# Mutations in an antibody Fv directed at a NifU domain protein

The target is the NIF system FeS cluster assembly NifU C-terminal domain-containing protein from Chloroflexota.

Target (residues unprefixed): MKGLIEGLNSYITTYHGGAVDFVSFDGKVVKVKLGGACLGCPLSPVTLKGWVEGTIRQFFPEIEKVEAVN

Starting Fv (heavy chain H: and light chain L:, each numbered sequentially): VH: EVQLVQSGAEVKKPGESLKISCKGSGYSFEFYHTGWVRQMPGKGLEWMGDIFPFFDIITYSEKFKVQVTISADKSISTAYLQWSSLKASDTAMYYCARLTFDFFTAGYTGYHYWGQGTLVTVSS VL: DIVMTQTPLSLSVTPGQPASISCRSSQSVVDRNGNTVLHWYLQKPGQSPQLLIYKVSNRASGVPDRFSGSGSGTDFTLKISRVEAEDVGVYYCSQDLLLRATFGQGTKVEIK

In silico complex, binder last:
């Protein structure tokens, strides 16, 4: 899980200017910290979270949800 | 299984418009890049551009950015390549392909999956 | 725009003999994460291209171990240790740095 989140962060940081930091995973809920500069931001927190969750489900279809935390 | 299925061959005249399609199945279409590659008769491969449907981000080759439009419809897992006015020089085979990013190595690993190709013939 | 230059453009090989194809990039193809985004494709007669080697030396799934890739900097090589009849086709090197792919001219491999 943590390694996957690091890859998501590398992708989004390199190509779109966002950030995704791993916080925790209890087997059902993935908690992440979402960030990024407002660099001409097409990426809302909702859109970025949707991408993070949709991508994680491709590798871990059993998760219940992804939560964004401070 | 991952598949990319393209629309059928087209025979057109110069000045006509055309929109060809590439339907992805067996994967979450909107979370992957889909690229378009041209191959003129007897020639090599030329990258035309790419779309990432989830963010609606489109990247064009400089050669093709004013010649074609790339788009996608996420609801039917389909990418499109479109001309507003075809030229005889657009006669070619057109492939779509899925670009794979390995999130564990944090890098692209090339186009692992290719469509069967769409032959476009433009003649007077 | 990164230009990929292949040599030779045509190669005629006796079955069972080795083959080697060179590819040179006009500039570095190393991304910010240290990945060298140099790939090799084969297009068999009448078929779509297929990925053989990704990131210089990694064989794609189902690719026989007689295919190997090597290189660094701007100089890369695809080797076939023992050419078989099914290896006939056009080989392309490619880079996709910053999602902006380019292909070499292609190397046609034939059996003599």
């Amino acid at each position: 899980m943590k390694g996957l989140i690091e890859g998501l962060n590398s992708y989004i940081t390199t190509y779109h200017g966002g950030a995704v930091d791993f916080v925790s995973f209890d087997g059902k809920v993935v908690k992440v910290k979402l960030g990024g500069a407002c660099l001409g931001c097409p990426l809302s927190p909702v859109t970025l979270k949707g991408w993070v969750e949709g991508t994680i489900r491709q590798f871990f279809p059993e998760i219940e949800k992804v939560e964004a935390v401070n | 299984e991952v598949q990319l299925v393209q629309s059928g061959a087209e025979v057109k005249k110069p000045g006509e418009s055309l929109k060809i399609s590439c339907k992805g199945s067996g994967y979450s279409f909107e979370f992957y890049h889909t690229g378009w590659v041209r191959q003129m008769p007897g020639k090599g491969l030329e990258w035309m551009g790419d779309i990432f449907p989830f963010f609606d981000i489109i990247t064009y080759s400089e050669k093709f950015k004013v010649q074609v439009t790339i788009s996608a419809d996420k609801s039917i897992s389909t990418a499109y390549l479109q001309w507003s006015s075809l030229k005889a020089s657009d006669t070619a085979m057109y492939y779509c392909a899925r670009l794979t990013f390995d999130f564990f190595t944090a890098g692209y690993t090339g186009y692992h999956y290719w469509g069967q190709g769409t032959l476009v013939t433009v003649s007077s | 725009d990164i230009v990929m230059t292949q040599t030779p453009l045509s190669l005629s090989v006796t079955p069972g003999q080795p083959a080697s194809i060179s590819c040179r990039s006009s500039q570095s193809v190393v991304d910010r994460n240290g990945n060298t985004v140099l790939h090799w494709y084969l297009q068999k007669p009448g078929q779509s291209p297929q990925l053989l080697i990704y990131k210089v030396s990694n064989r794609a799934s189902g690719v026989p171990d007689r295919f190997s890739g090597s290189g660094s900097g701007t100089d890369f090589t695809l080797k076939i240790s023992r050419v078989e009849a099914e290896d006939v086709g056009v080989y392309y090197c490619s880079q996709d740095l910053l999602l902006r792919a380019t292909f070499g001219q292609g190397t046609k491999v034939e059996i003599k």

Every structure and binding effect described here is computed rather than measured.

## Round 1: H:F101L and H:A106L

Carrying H:F101L and H:A106L in CDR-H3, the binder is predicted to bind more weakly than the starting design. Originally H:F101 rests against Y11 and H:A106 grazes S10. The mutant cannot be placed reliably, and neither mutation can be blamed alone. The start remains the current lead.

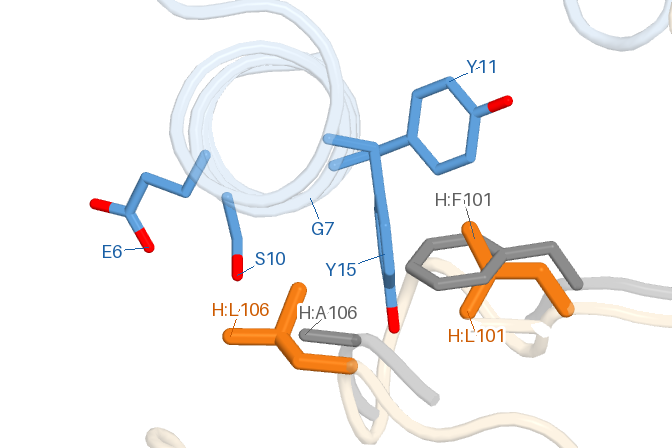
H:F101L and H:A106L near S10 and Y11, with old side chains gray, new ones orange and target residues blue. Throughout, dashed lines are the polar contacts of just the one model drawn; the text follows the consensus of the predictions, so the two can differ.

## Round 2: H:F101I

Should H:F101I be made, recognition of the target is expected to deteriorate sharply. No dependable binding geometry emerges, but a branched aliphatic group may be a poor substitute for a flat ring against Y11. The mutation is dropped.

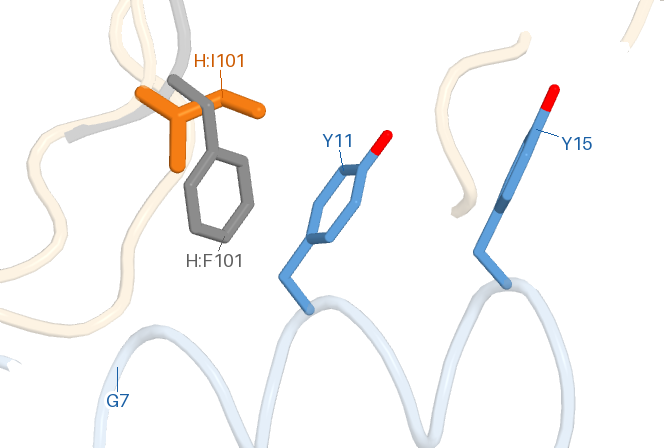
H:F101I beside G7, Y11 and Y15.

## Round 3: H:I57D

Once H:I57D is made in CDR-H2, the modelled interaction is essentially preserved. Packing against H16 gives way to a hydrogen bond with it, perhaps an even exchange, although CDR-H3 contacts also shift. The current lead stands.

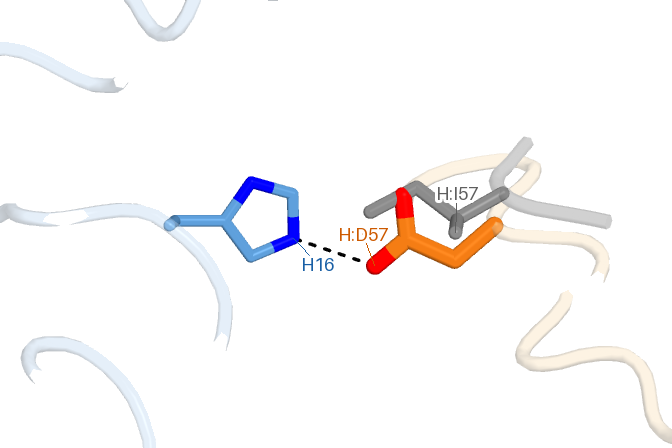
H:I57D beside H16.

## Round 4: H:F55V

Under H:F55V, predicted affinity moves steeply downward. This CDR-H2 phenylalanine lies against I12, H16, L43, T47 and W51. The mutant has no trustworthy model, but valine is probably too small to cover this largely hydrophobic patch. Phenylalanine stays.

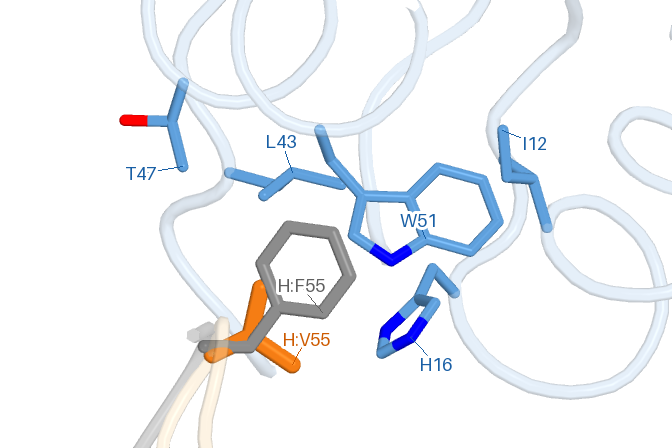
H:F55V among I12, H16, L43, T47 and W51.

## Round 5: H:F55Y

Following H:F55Y, the complex is predicted to be far less stable, and the mutation is rejected. Tyrosine adds only a hydroxyl, yet the binder's placement becomes uncertain. The patch may lack room or a polar partner for that group.

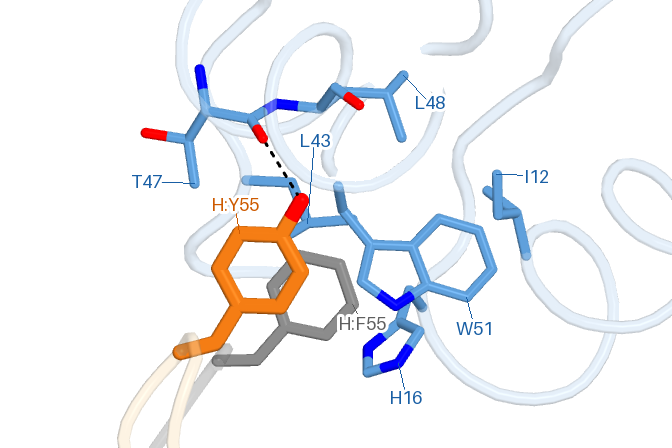
H:F55Y among I12, H16, T47, L48 and W51.

## Round 6: H:Y32Q and H:I57R

Carrying H:Y32Q and H:I57R, the binder roughly matches the current lead in predicted strength. In CDR-H1, glutamine keeps the hydrogen bond to Q58 without the ring's packing, while arginine leans on H16 as isoleucine does. Both positions appear tolerant, but neither mutation is kept.

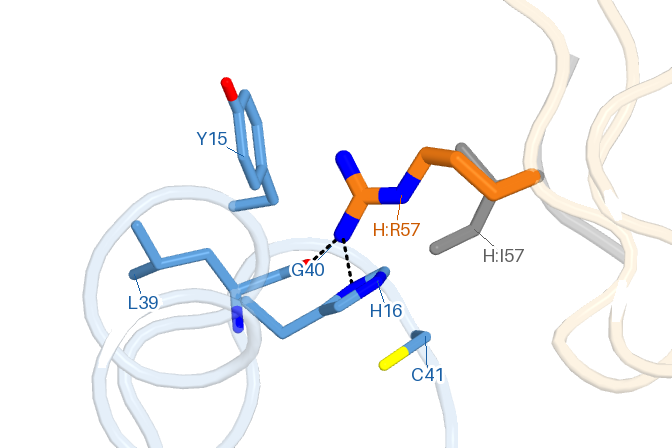
H:I57R near Y15, H16 and C41.

## Round 7: H:F52I

Should H:F52I be made in CDR-H2, recognition is expected to continue almost unaltered. Isoleucine loses the contact with W51 and only skims Y11 and H16, suggesting that this ring contributes little. The current lead is unchanged.

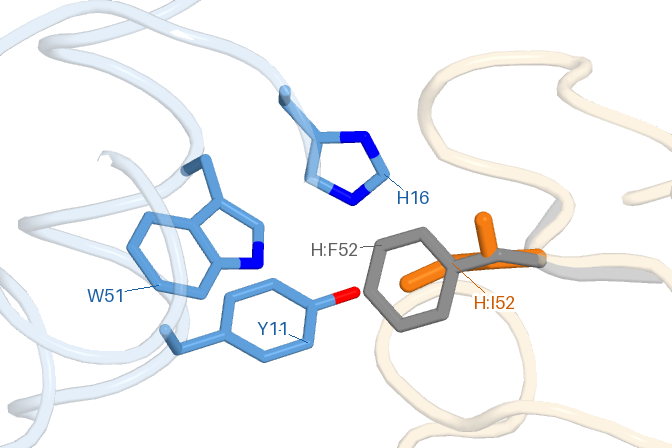
H:F52I near Y11, H16 and W51.

## Round 8: H:Y108F

Once H:Y108F is made in CDR-H3, the computed interaction is strengthened, and this variant becomes the current lead. Tyrosine contacts Y11 and Y15, whereas phenylalanine contacts only Y15. The contacts do not explain the gain, though removing the hydroxyl may lower the cost of shedding water.

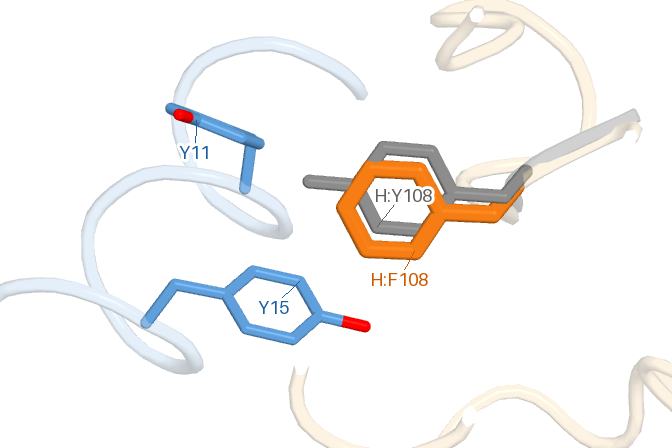
H:Y108F beside Y11 and Y15.

## Round 9: H:F31N and H:F104H

Under H:F31N and H:F104H, predicted affinity falls a long way, and both are discarded. In the current lead, H:F31 of CDR-H1 covers W51 and G54, and H:F104 of CDR-H3 covers G3, L4 and F59. More polar side chains plausibly suit these surfaces poorly, but the pair yields no reliable structure.

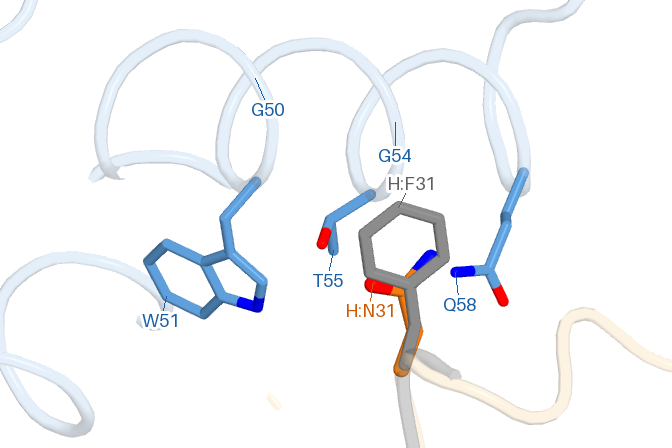
H:F31N near W51, G54 and Q58.

## Round 10: H:F31T and H:F101Y

Following H:F31T and H:F101Y, the modelled complex is less stable. H:T31 trades packing on W51 and G54 for a hydrogen bond to Q58. H:Y101 stays against Y11 and adds a hydrogen bond to its backbone. Extra hydrogen bonds need not bring a net gain, and the pair is set aside.

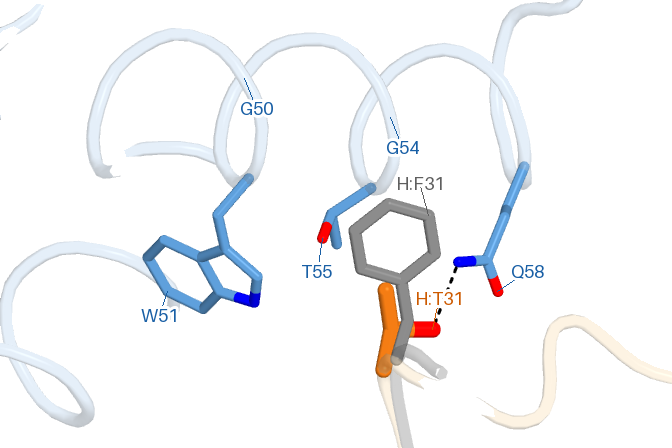
H:F31T near W51, G54 and Q58.

## Round 11: L:R32S

Carrying L:R32S in CDR-L1, the binder is predicted to hold the target about as well as the current lead does. Arginine lies along T14, which serine scarcely reaches, so that contact seems dispensable. The mutation is not adopted.

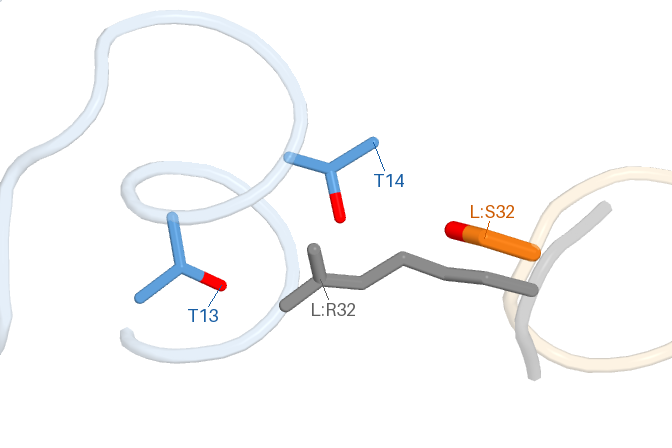
L:R32S beside T13 and T14.

## Round 12: H:F54Y and H:I57D

Should H:F54Y and H:I57D be made together in CDR-H2, recognition is expected to improve, and both enter the current lead. H:Y54 retains the ring's contacts with T47, G50 and W51 and adds hydrogen bonding to the backbone of T47 and W51. H:D57 gives up isoleucine's contact with C41 but both touches and hydrogen-bonds to H16. Aspartate alone is neutral in round 3, but that background differs, so the credit belongs to the pair.

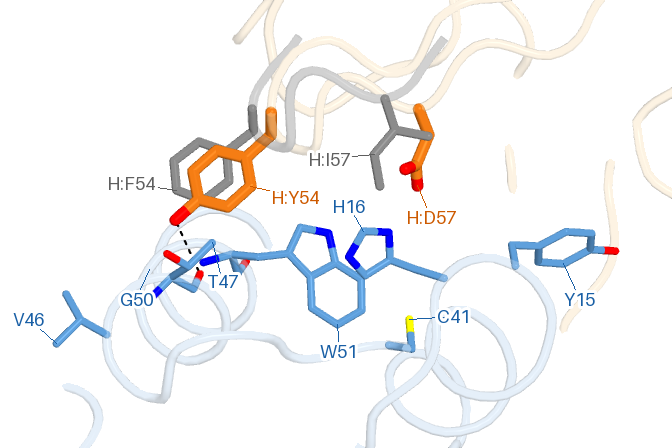
H:F54Y and H:I57D with H16, C41, T47, G50 and W51.

## Round 13: H:F31N and H:F55W

Once H:F31N and H:F55W are made, the predicted interaction is undermined. Asparagine loses G54 and only brushes W51, while tryptophan occupies much the same patch as H:F55, reaching L48 instead of L43. Either lost packing or added bulk could be responsible, and neither mutation is retained.

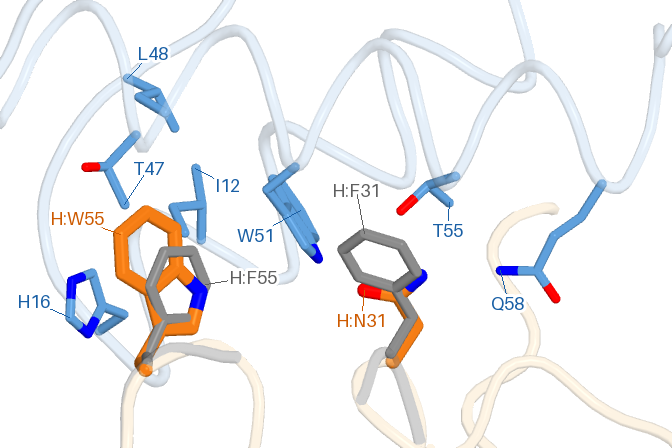
H:F55W and H:F31N with I12, H16, L48, W51 and Q58.

## Round 14: H:Y54F and L:R32S

Under H:Y54F and L:R32S, computed affinity hardly moves. The ring at H:54 keeps its packing but loses its hydrogen bonds, and the light chain lets go of T14 and S10. This argues against the H:Y54 hydroxyl alone explaining round 12. The current lead keeps tyrosine and arginine.

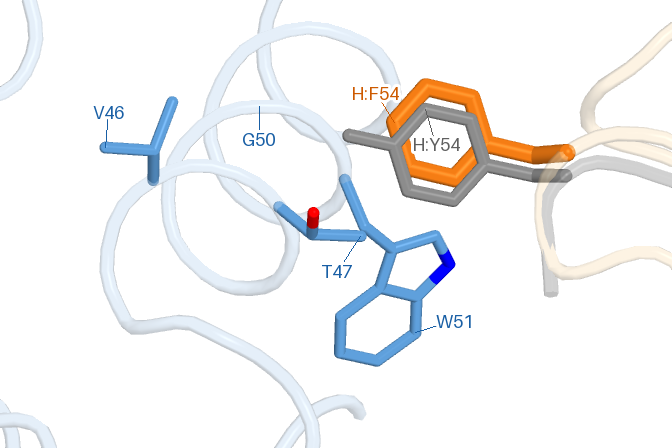
H:Y54F beside V46, T47, G50 and W51.

## Round 15: L:L99H

Following L:L99H in CDR-L3, the complex is predicted to be about equally stable. Histidine sits against Y15 as leucine does, suggesting that this site accepts some polarity. Leucine remains.

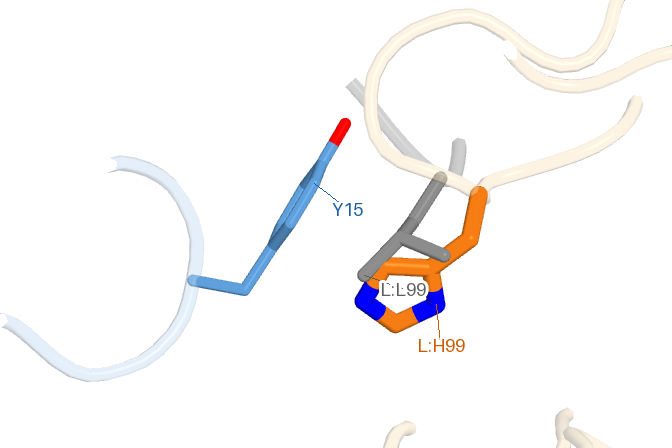
L:L99H beside Y15.

## Round 16: H:F31W and H:F101Y

Carrying H:F31W and H:F101Y, the binder forms a weaker predicted interaction than the current lead, which stands. Tryptophan still covers W51 and G54, and H:Y101 again bonds to the Y11 backbone, so these contacts do not explain the loss. H:F101Y, shared with round 10, is a suspect but is not tested alone.

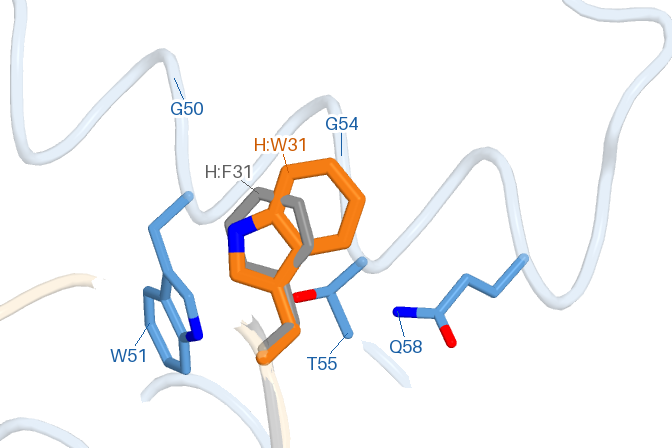
H:F31W near W51, G54 and Q58.

## Round 17: H:F103Y and L:L99I

Should H:F103Y and L:L99I be made, recognition is predicted to improve, and both join the current lead. In CDR-H3, H:Y103 meets L4, G7, L8, Y11, T55 and F59 just as phenylalanine does, and L:I99 still meets Y15. The unchanged contacts leave the gain unexplained, and either mutation may contribute.

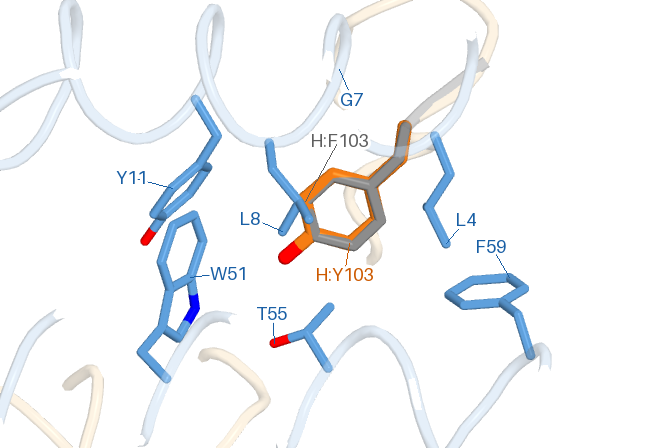
H:F103Y among L4, G7, L8, Y11, T55 and F59.

## Round 18: H:F101W and H:Y103F

Once H:F101W and H:Y103F are made, the modelled interaction is weakened. Tryptophan spreads over S10, Y11 and Y15 and hydrogen-bonds to the G7 backbone. H:F103 gains a backbone hydrogen bond with G7 but loses Y11, and H:F104 loses F59. The larger ring may disturb the loop, or the reversion may itself be costly. Neither is kept.

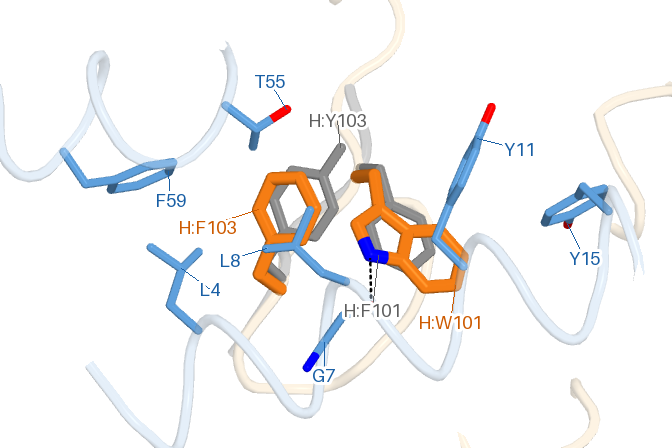
H:Y103F and H:F101W with G7, Y11, Y15 and F59.

## The design with H:F54Y, H:I57D, H:F103Y, H:Y108F and L:L99I

The round 17 variant ranks best overall. It is predicted to bind far better than the start, with moderate confidence in the modelled interface.

Final sequence: VH: EVQLVQSGAEVKKPGESLKISCKGSGYSFEFYHTGWVRQMPGKGLEWMGDIFPYFDDITYSEKFKVQVTISADKSISTAYLQWSSLKASDTAMYYCARLTFDYFTAGFTGYHYWGQGTLVTVSS VL: DIVMTQTPLSLSVTPGQPASISCRSSQSVVDRNGNTVLHWYLQKPGQSPQLLIYKVSNRASGVPDRFSGSGSGTDFTLKISRVEAEDVGVYYCSQDLLIRATFGQGTKVEIK

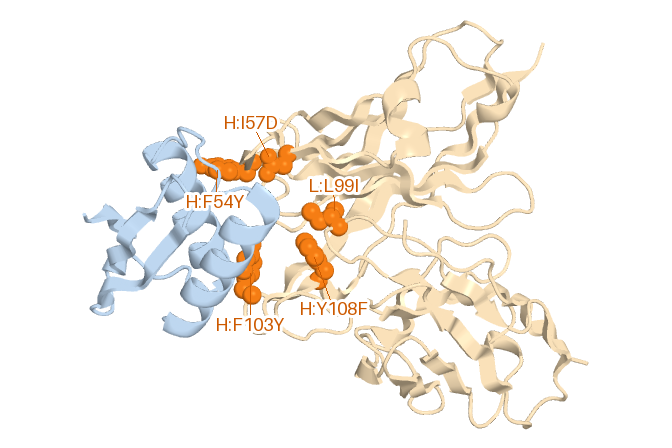
The whole complex, with the target pale blue, the binder pale orange and side chains that differ from the start as orange spheres.

## What this target wants from a binder

The predictions favor heavy-chain aromatic rings laid against the target's helices. The clearest preferences are phenylalanine at H:55, against I12, H16, T47 and W51, and at H:101, against Y11. H:103 spreads its ring across a broad, mostly hydrophobic surface, and phenylalanine is preferred to tyrosine at H:108, beside Y15. Phenylalanine also appears suited to H:31 and H:104, although that evidence comes only from double mutants.

H:Y54 with H:D57, and H:Y103 with L:I99, are favored as pairs, each adding polarity while largely preserving packing. H:32, H:52 and L:32 tolerate the replacements tried.

The predictions disfavor valine or tyrosine at H:55 and isoleucine at H:101 especially strongly. Every variant that replaces phenylalanine at H:31, H:55, H:101 or H:104 ranks lower, even when it offers a larger ring or an extra hydrogen bond.